# Changing a minibinder one mutant at a time

The target is a restriction endonuclease.

Target sequence: MSIMWNYLDKRRATVAALKDYDGMKFIIDSYQDDLKLAREQMIGVSSPRYGFVPGGSKKDNPTEHRLLHGIDETTKLNERYQQAQLYFKWFEPAWQELSEDERFVLDVCYRTPNQSMNEGLTIVMDKYFIAKTTAYNRKNKALDHLTLLLYGSHH

Starting binder sequence: SEEEIYRTFLSLFDRGLADPDLPDSLFEGAYQLYEITFGDDPERRAVGEAKYREFEEVARRRHQ

Folding the sequences together gives this model.
Amino acid sequence: MSIMWNYLDKRRATVAALKDYDGMKFIIDSYQDDLKLAREQMIGVSSPRYGFVPGGSKKDNPTEHRLLHGIDETTKLNERYQQAQLYFKWFEPAWQELSEDERFVLDVCYRTPNQSMNEGLTIVMDKYFIAKTTAYNRKNKALDHLTLLLYGSHH
Amino acid sequence: SEEEIYRTFLSLFDRGLADPDLPDSLFEGAYQLYEITFGDDPERRAVGEAKYREFEEVARRRHQ
Repeated sequence: MSIMWNYLDKRRATVAALKDYDGMKFIIDSYQDDLKLAREQMIGVSSPRYGFVPGGSKKDNPTEHRLLHGIDETTKLNERYQQAQLYFKWFEPAWQELSEDERFVLDVCYRTPNQSMNEGLTIVMDKYFIAKTTAYNRKNKALDHLTLLLYGSHH
Repeated sequence: SEEEIYRTFLSLFDRGLADPDLPDSLFEGAYQLYEITFGDDPERRAVGEAKYREFEEVARRRHQ
């Protein structure tokens, strides 16, 4: 496999990392509310309550069963939160090394909700008074720079 | 009830401390949920902190 194919795979991974930002931020921002919900479901405050629990074991402690479920949910939330924290710890230093212009171009092309890459390129064209080909080349140069910073490429 | 939930947590902590196969993440999740529930009660908070210190010591020994 040529070195060019490895480089294109890293570029695609960088686009994915840019697009992951909103989901990772949501995980961070919703974490405390999600924990509160898990606690409320454990004690039966905010979730539908069944007046009957089908018997799977005669020795089941209903309180213990609810606690174990809440613990499992909390553990899953913690795992997602830790992954989101690792993402930002890895992504943000690289992002901050970019120039303001590089961040702007990548943000409008890849990180603006409900905005296609082509709509982003139009914004870049209008901001800098440049042709589409030039805007596209600036986007790719910014993407290549971020790819180098994130993945430690020899390129 | 609140008292039943409290005693059940203590039972789960003690079983977790005795179980070398319990993933650390499950004990961490249990403690966090306990602190959210009882952290405003200084007496029960202190009990939970003591269980967590035991967990840290046990986990450290298991991973050395």

All structures and binding outcomes here are computer predictions, not measurements.

## 1. R15K

After R15K, how well does the binder bind? Probably about as well as before.

R15, on the binder's first helix, forms a salt bridge with the target's E64. Lysine keeps both the positive charge and the bridge, which likely explains the tie. The starting design remains the template, the best design so far and the base for the next mutant.

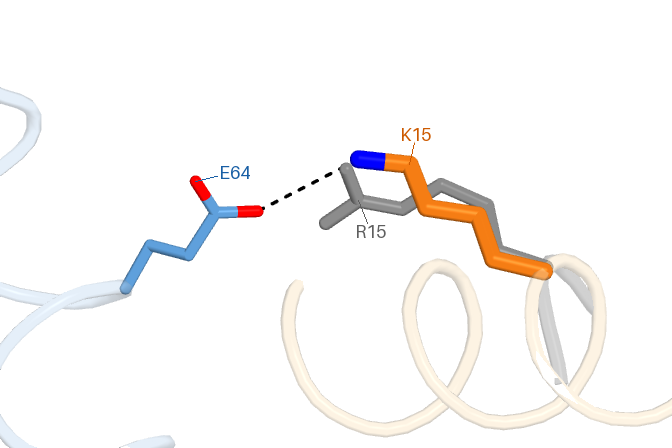
R15K beside target E64, with the old side chain in gray, the new one in orange and the target residue in blue. Here and below, any dashes link polar atoms that lie close in one sampled model; the text goes by what most predictions agree on, which may be fewer bonds.

## 2. I36L

Does I36L raise, lower or preserve binding? It is predicted to raise it.

On the binder's second helix, I36 rests against target L35 and R39. Leucine still meets L35, while its contact with R39 becomes a backbone hydrogen bond. Leucine branches farther from the main chain and generally suits helices better, so it may let this stretch settle against the target. I36L joins the template.

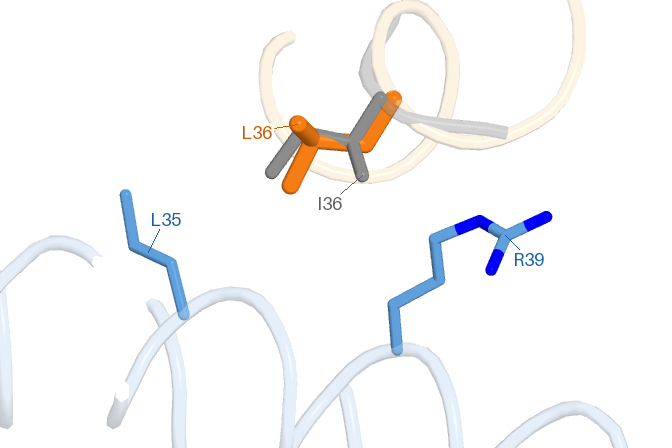
I36L with target L35 and R39.

## 3. F9M+L26Y

Does F9M+L26Y improve binding? No, predicted binding gets worse.

On the first helix, methionine keeps the phenylalanine's contacts with target M42 and L67. On the second, tyrosine keeps the leucine's contact with target T75, reaches I71 and hydrogen-bonds to D72. These contacts don't explain the decline, and neither change can be blamed alone. Both are dropped.

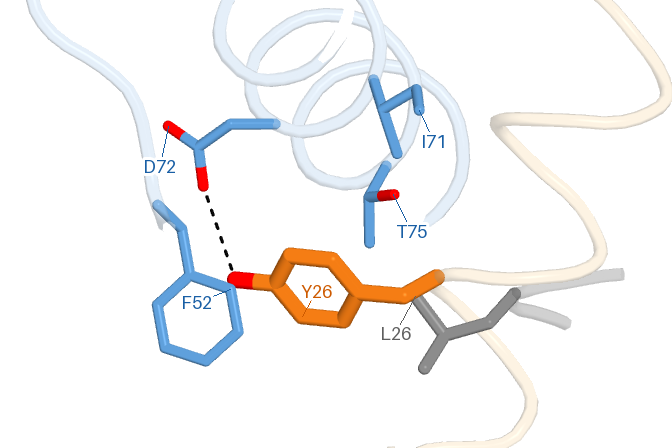
L26Y with target F52, I71, D72 and T75.

## 4. R61A

How well does the binder bind with R61A? Probably much as the template does.

Position 61 sits on the binder's third helix, where neither arginine nor alanine makes lasting contact with the target. Binder L33 picks up target T74, with no apparent benefit. The template keeps R61.

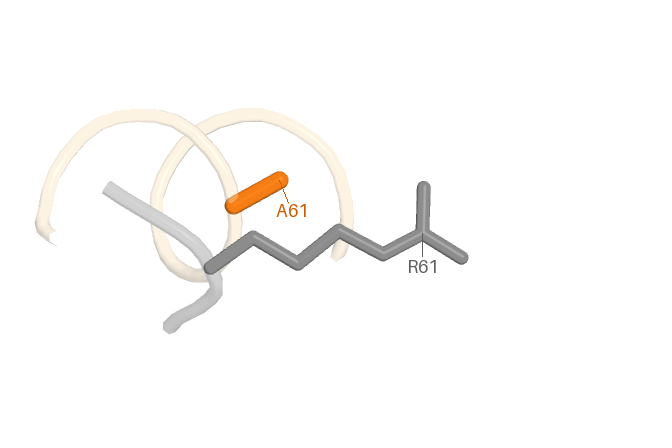
R61A, with no target residue close enough to draw.

## 5. R15A+L36F

Is binding raised, lowered or preserved by R15A+L36F? The prediction is that it falls sharply.

Alanine cannot form the salt bridge to target E64, and phenylalanine brings a bulky ring to the spot beside target L35 and R39. Either could be costly, but the mutant cannot be reliably placed on the target, so the cause stays uncertain. Neither change is kept.

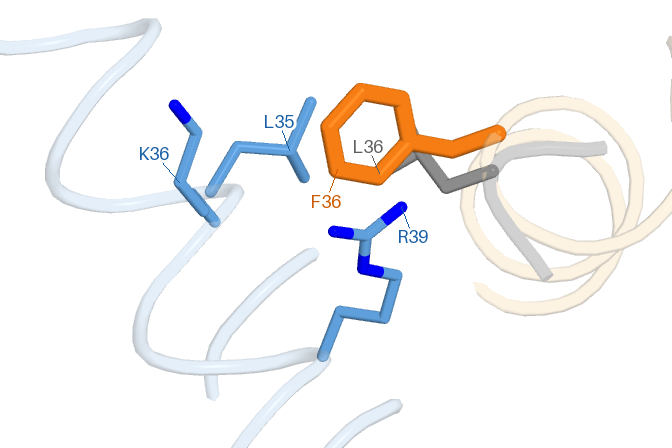
L36F with target L35, K36 and R39.

## 6. L26R

Does L26R make binding better? Yes, according to the prediction.

Binder L26 lies against target T75. Arginine instead leans on target I71 and forms a salt bridge with D72, while binder S25 loses its backbone hydrogen bond to target T75. A long side chain with a polar tip may suit this spot, where a hydrophobic patch meets an acidic residue. The template now carries L26R+I36L.

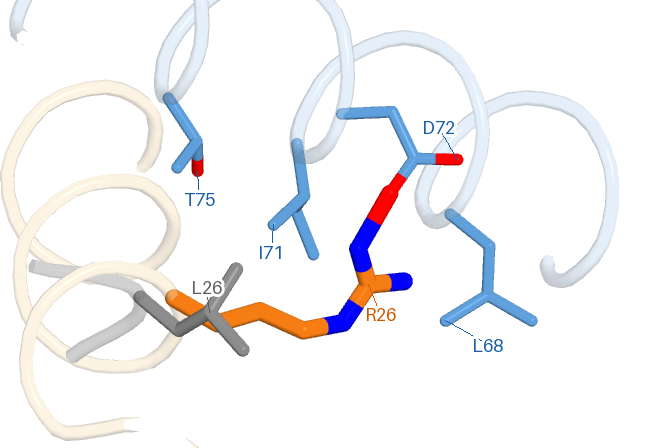
L26R with target L68, I71, D72 and T75.

## 7. S11R

After S11R, how does binding compare? It is probably about the same.

S11, on the binder's first helix, has no stable partner on the target, and even the much longer arginine only grazes N61 in a target loop. The position seems too peripheral to contribute much, and serine stays.

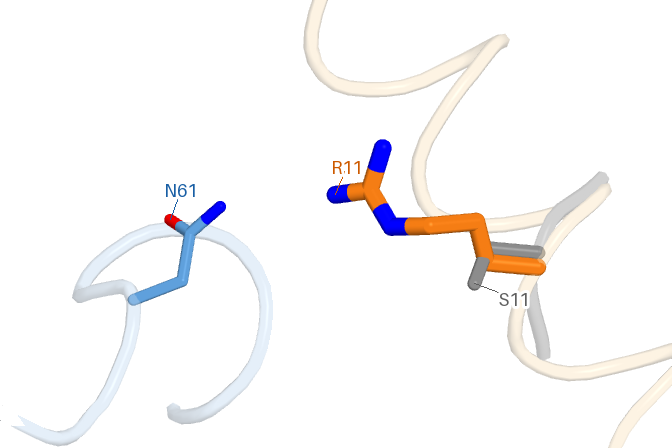
S11R with target N61.

## 8. R26Q

Does R26Q strengthen, weaken or preserve binding? It is expected to preserve it.

Glutamine gives up the contact with target I71 and the salt bridge to D72. In exchange it lies against target T75, and binder S25 regains its backbone hydrogen bond to that residue. The two arrangements appear to balance, so the salt bridge looks dispensable. The template retains R26.

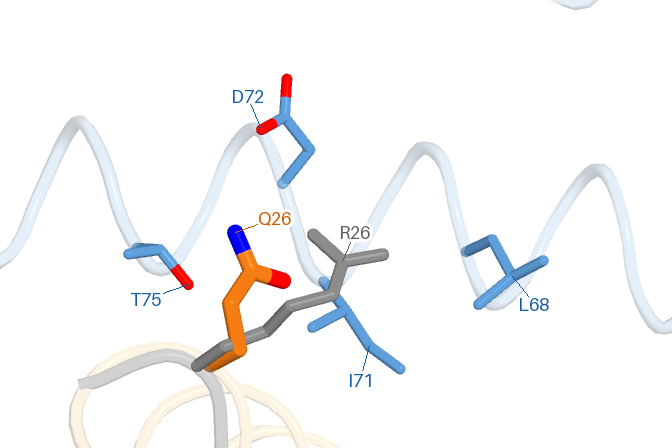
R26Q with target L68, I71, D72 and T75.

## 9. A30I

Is binding improved by A30I? No, it is predicted to be far worse.

A30, on the binder's second helix, sets its methyl group against target I71. With isoleucine there is no dependable model of the complex. Its branch right beside the backbone may crowd the site or strain the helix, but no contacts are available to confirm that. Alanine stays.

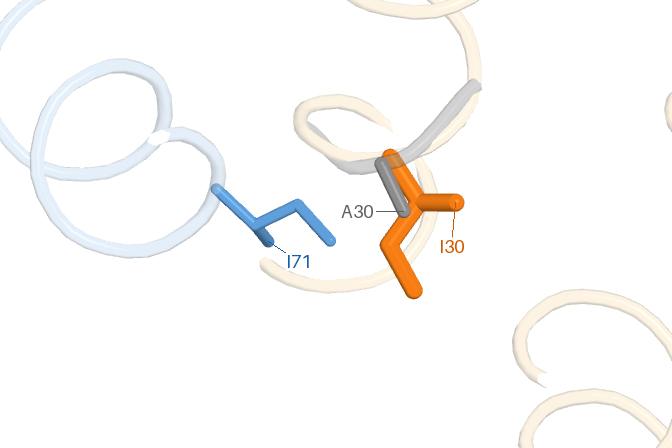
A30I with target I71.

## 10. A30L

With A30L, how well does the binder hold on? Probably about as well as with alanine.

Leucine touches the same target residue, I71, and binder T8 gains a contact with target T63. Leucine and isoleucine are the same size, so their different outcomes suggest that shape matters here. With no clear gain, the template is unchanged.

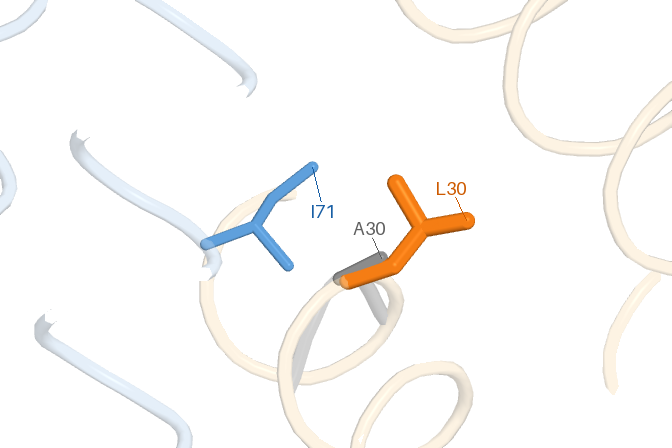
A30L with target I71.

## 11. S25Y

Does S25Y raise binding, lower it or leave it alone? It lowers predicted binding by a wide margin.

S25, on the binder's second helix, only brushes target T75. Tyrosine makes fuller contact there, and binder T8 gains target T63. Elsewhere, however, binder I5, Q32 and L36 lose their packing against target L67, T74 and L35, respectively. The ring may shift the whole binder, buying a local contact at the expense of distant ones. S25Y is dropped.

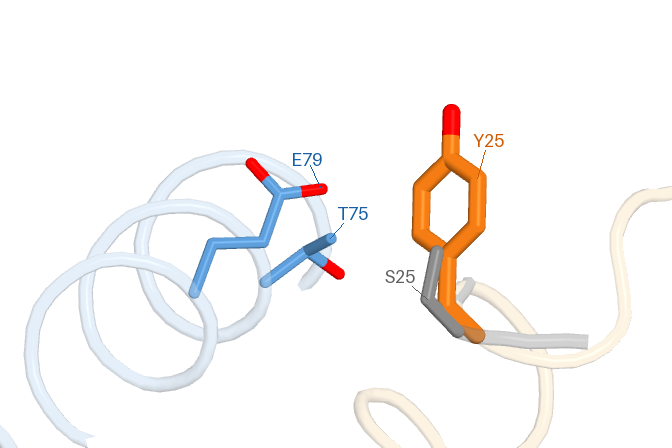
S25Y with target T75 and E79.

## 12. T8H+L33V

Does T8H+L33V help binding? No, computed binding is much worse.

In the template, T8 on the first helix sits against target E64 and L67, while L33 on the second nestles among target R39, M42, G70 and I71. Histidine may be too bulky for the first site, or valine too short for the second. The mutant has no trustworthy bound structure, and the two effects cannot be separated. Neither change goes forward.

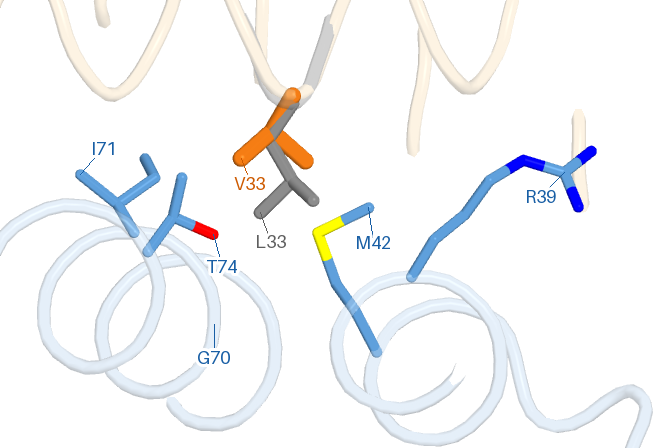
L33V with target R39, M42, G70, I71 and T74.

## 13. A30F

How well does the binder bind after A30F? Probably far less well than before.

Phenylalanine puts a rigid ring where alanine meets target I71, and no convincing bound arrangement emerges. Together with the other changes at position 30, this suggests a site that accommodates leucine but neither a broad ring nor a branch next to the backbone. A30 remains.

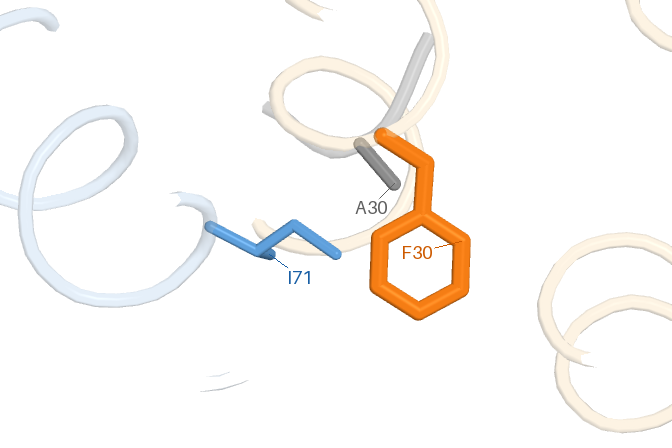
A30F with target I71.

## 14. L12M+R26F

Does L12M+R26F increase, reduce or maintain binding? It is predicted to reduce it.

On the first helix, methionine keeps the leucine's contacts with target E64, L67 and L68 and adds I71. Phenylalanine at 26 meets target L68 and I71 but loses the salt bridge to D72, while binder S25 recovers its backbone hydrogen bond to target T75.

Glutamine loses that bridge without a predicted penalty, so its absence alone is an unlikely explanation. Both mutants with a ring at 26 fare worse, but each carries a second change that could be responsible. The template stands.

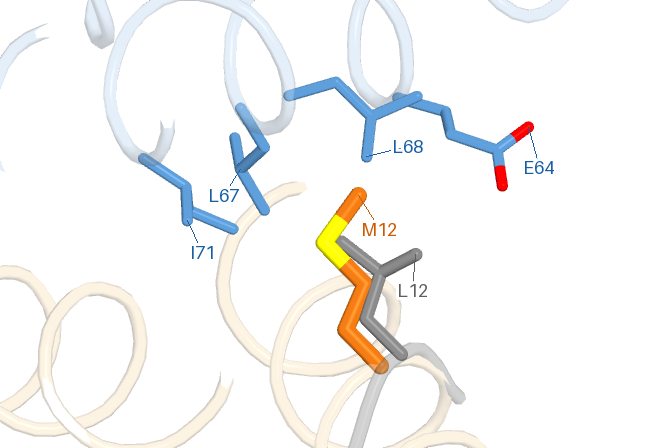
L12M with target E64, L67, L68 and I71.

## 15. T37Q

Does T37Q improve binding? No, the prediction is roughly neutral.

In the template, T37 on the second helix only skims target R39, M42 and I43. The longer glutamine hydrogen-bonds to R39 and rests on M42. The cost of ordering a flexible polar side chain and stripping away its water may cancel those gains. Threonine stays.

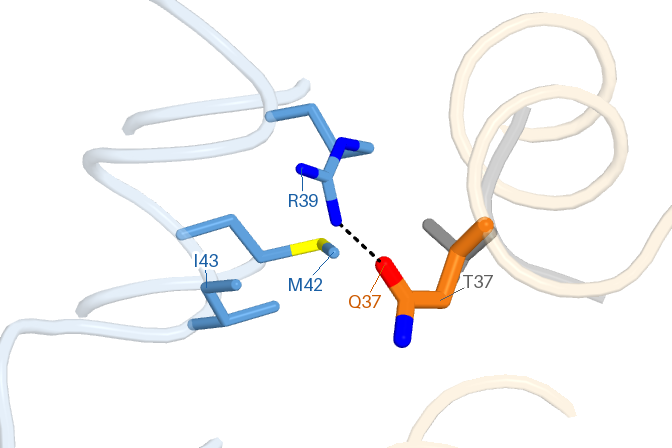
T37Q with target R39, M42 and I43.

## 16. G16F+G29A

After G16F+G29A, how well does the binder bind? Probably better than before.

G16, on the binder's first helix, has no persistent target contact, whereas phenylalanine reaches the hydrophobic target residues L68 and I71. On the second helix, G29 lightly touches target I71, T74, T75 and N78, and alanine settles against T74 and T75. Binder T8 gains target T63, while binder R26 and Q32 stop packing against target I71 and T74, respectively.

Both changes plausibly fill empty space, and replacing glycine tends to stabilize a helix. Neither is tested alone, so the credit goes to the pair, and both are kept.

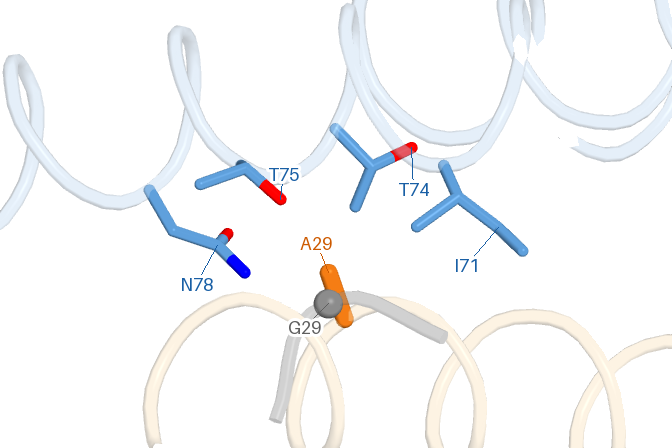
G29A with target I71, T74, T75 and N78.

## What this target wants from a binder

The best design carries G16F+L26R+G29A+I36L. Its interface is modelled with confidence, and it is predicted to bind far better than the starting binder.

Final sequence: SEEEIYRTFLSLFDRFLADPDLPDSRFEAAYQLYELTFGDDPERRAVGEAKYREFEEVARRRHQ

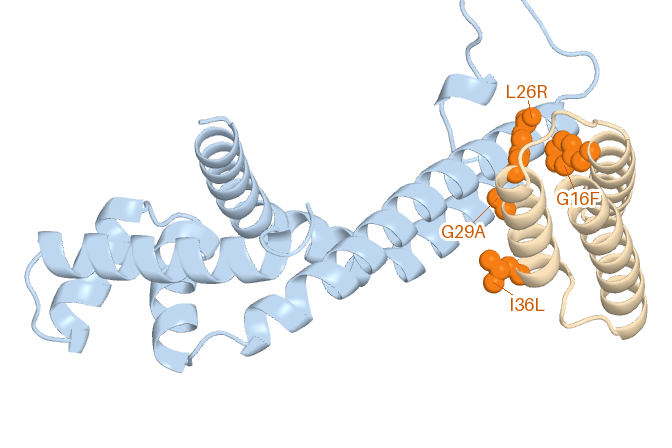
The final complex, with the target in pale blue, the binder in pale orange and the side chains that differ from the start as orange spheres.

The predictions favor a hydrophobic face spread over two binder helices. Binder I5, F9, L12, F16, L33 and L36 cover a helical target surface that includes L35, M42, I43, L67, L68 and I71. Leucine is preferred to isoleucine at binder position 36, and phenylalanine at 16 together with alanine at 29 is preferred to two glycines.

Polar contacts surround this core. Binder E4 hydrogen-bonds to target T63, binder Q32 to target Y31 and N78, and binder T37 to target R39. Arginine or lysine at binder position 15 pairs with target E64. Position 26 does best with a long polar side chain, either arginine bridging to target D72 or glutamine resting on T75.

The predictions argue against tyrosine at binder position 25 and against isoleucine or phenylalanine at 30, where alanine is enough. They also disfavor F9M+L26Y and L12M+R26F, and more strongly R15A+L36F and T8H+L33V, though only as pairs. An added contact is not enough on its own to improve predicted binding, so each change is best judged by how the whole interface responds.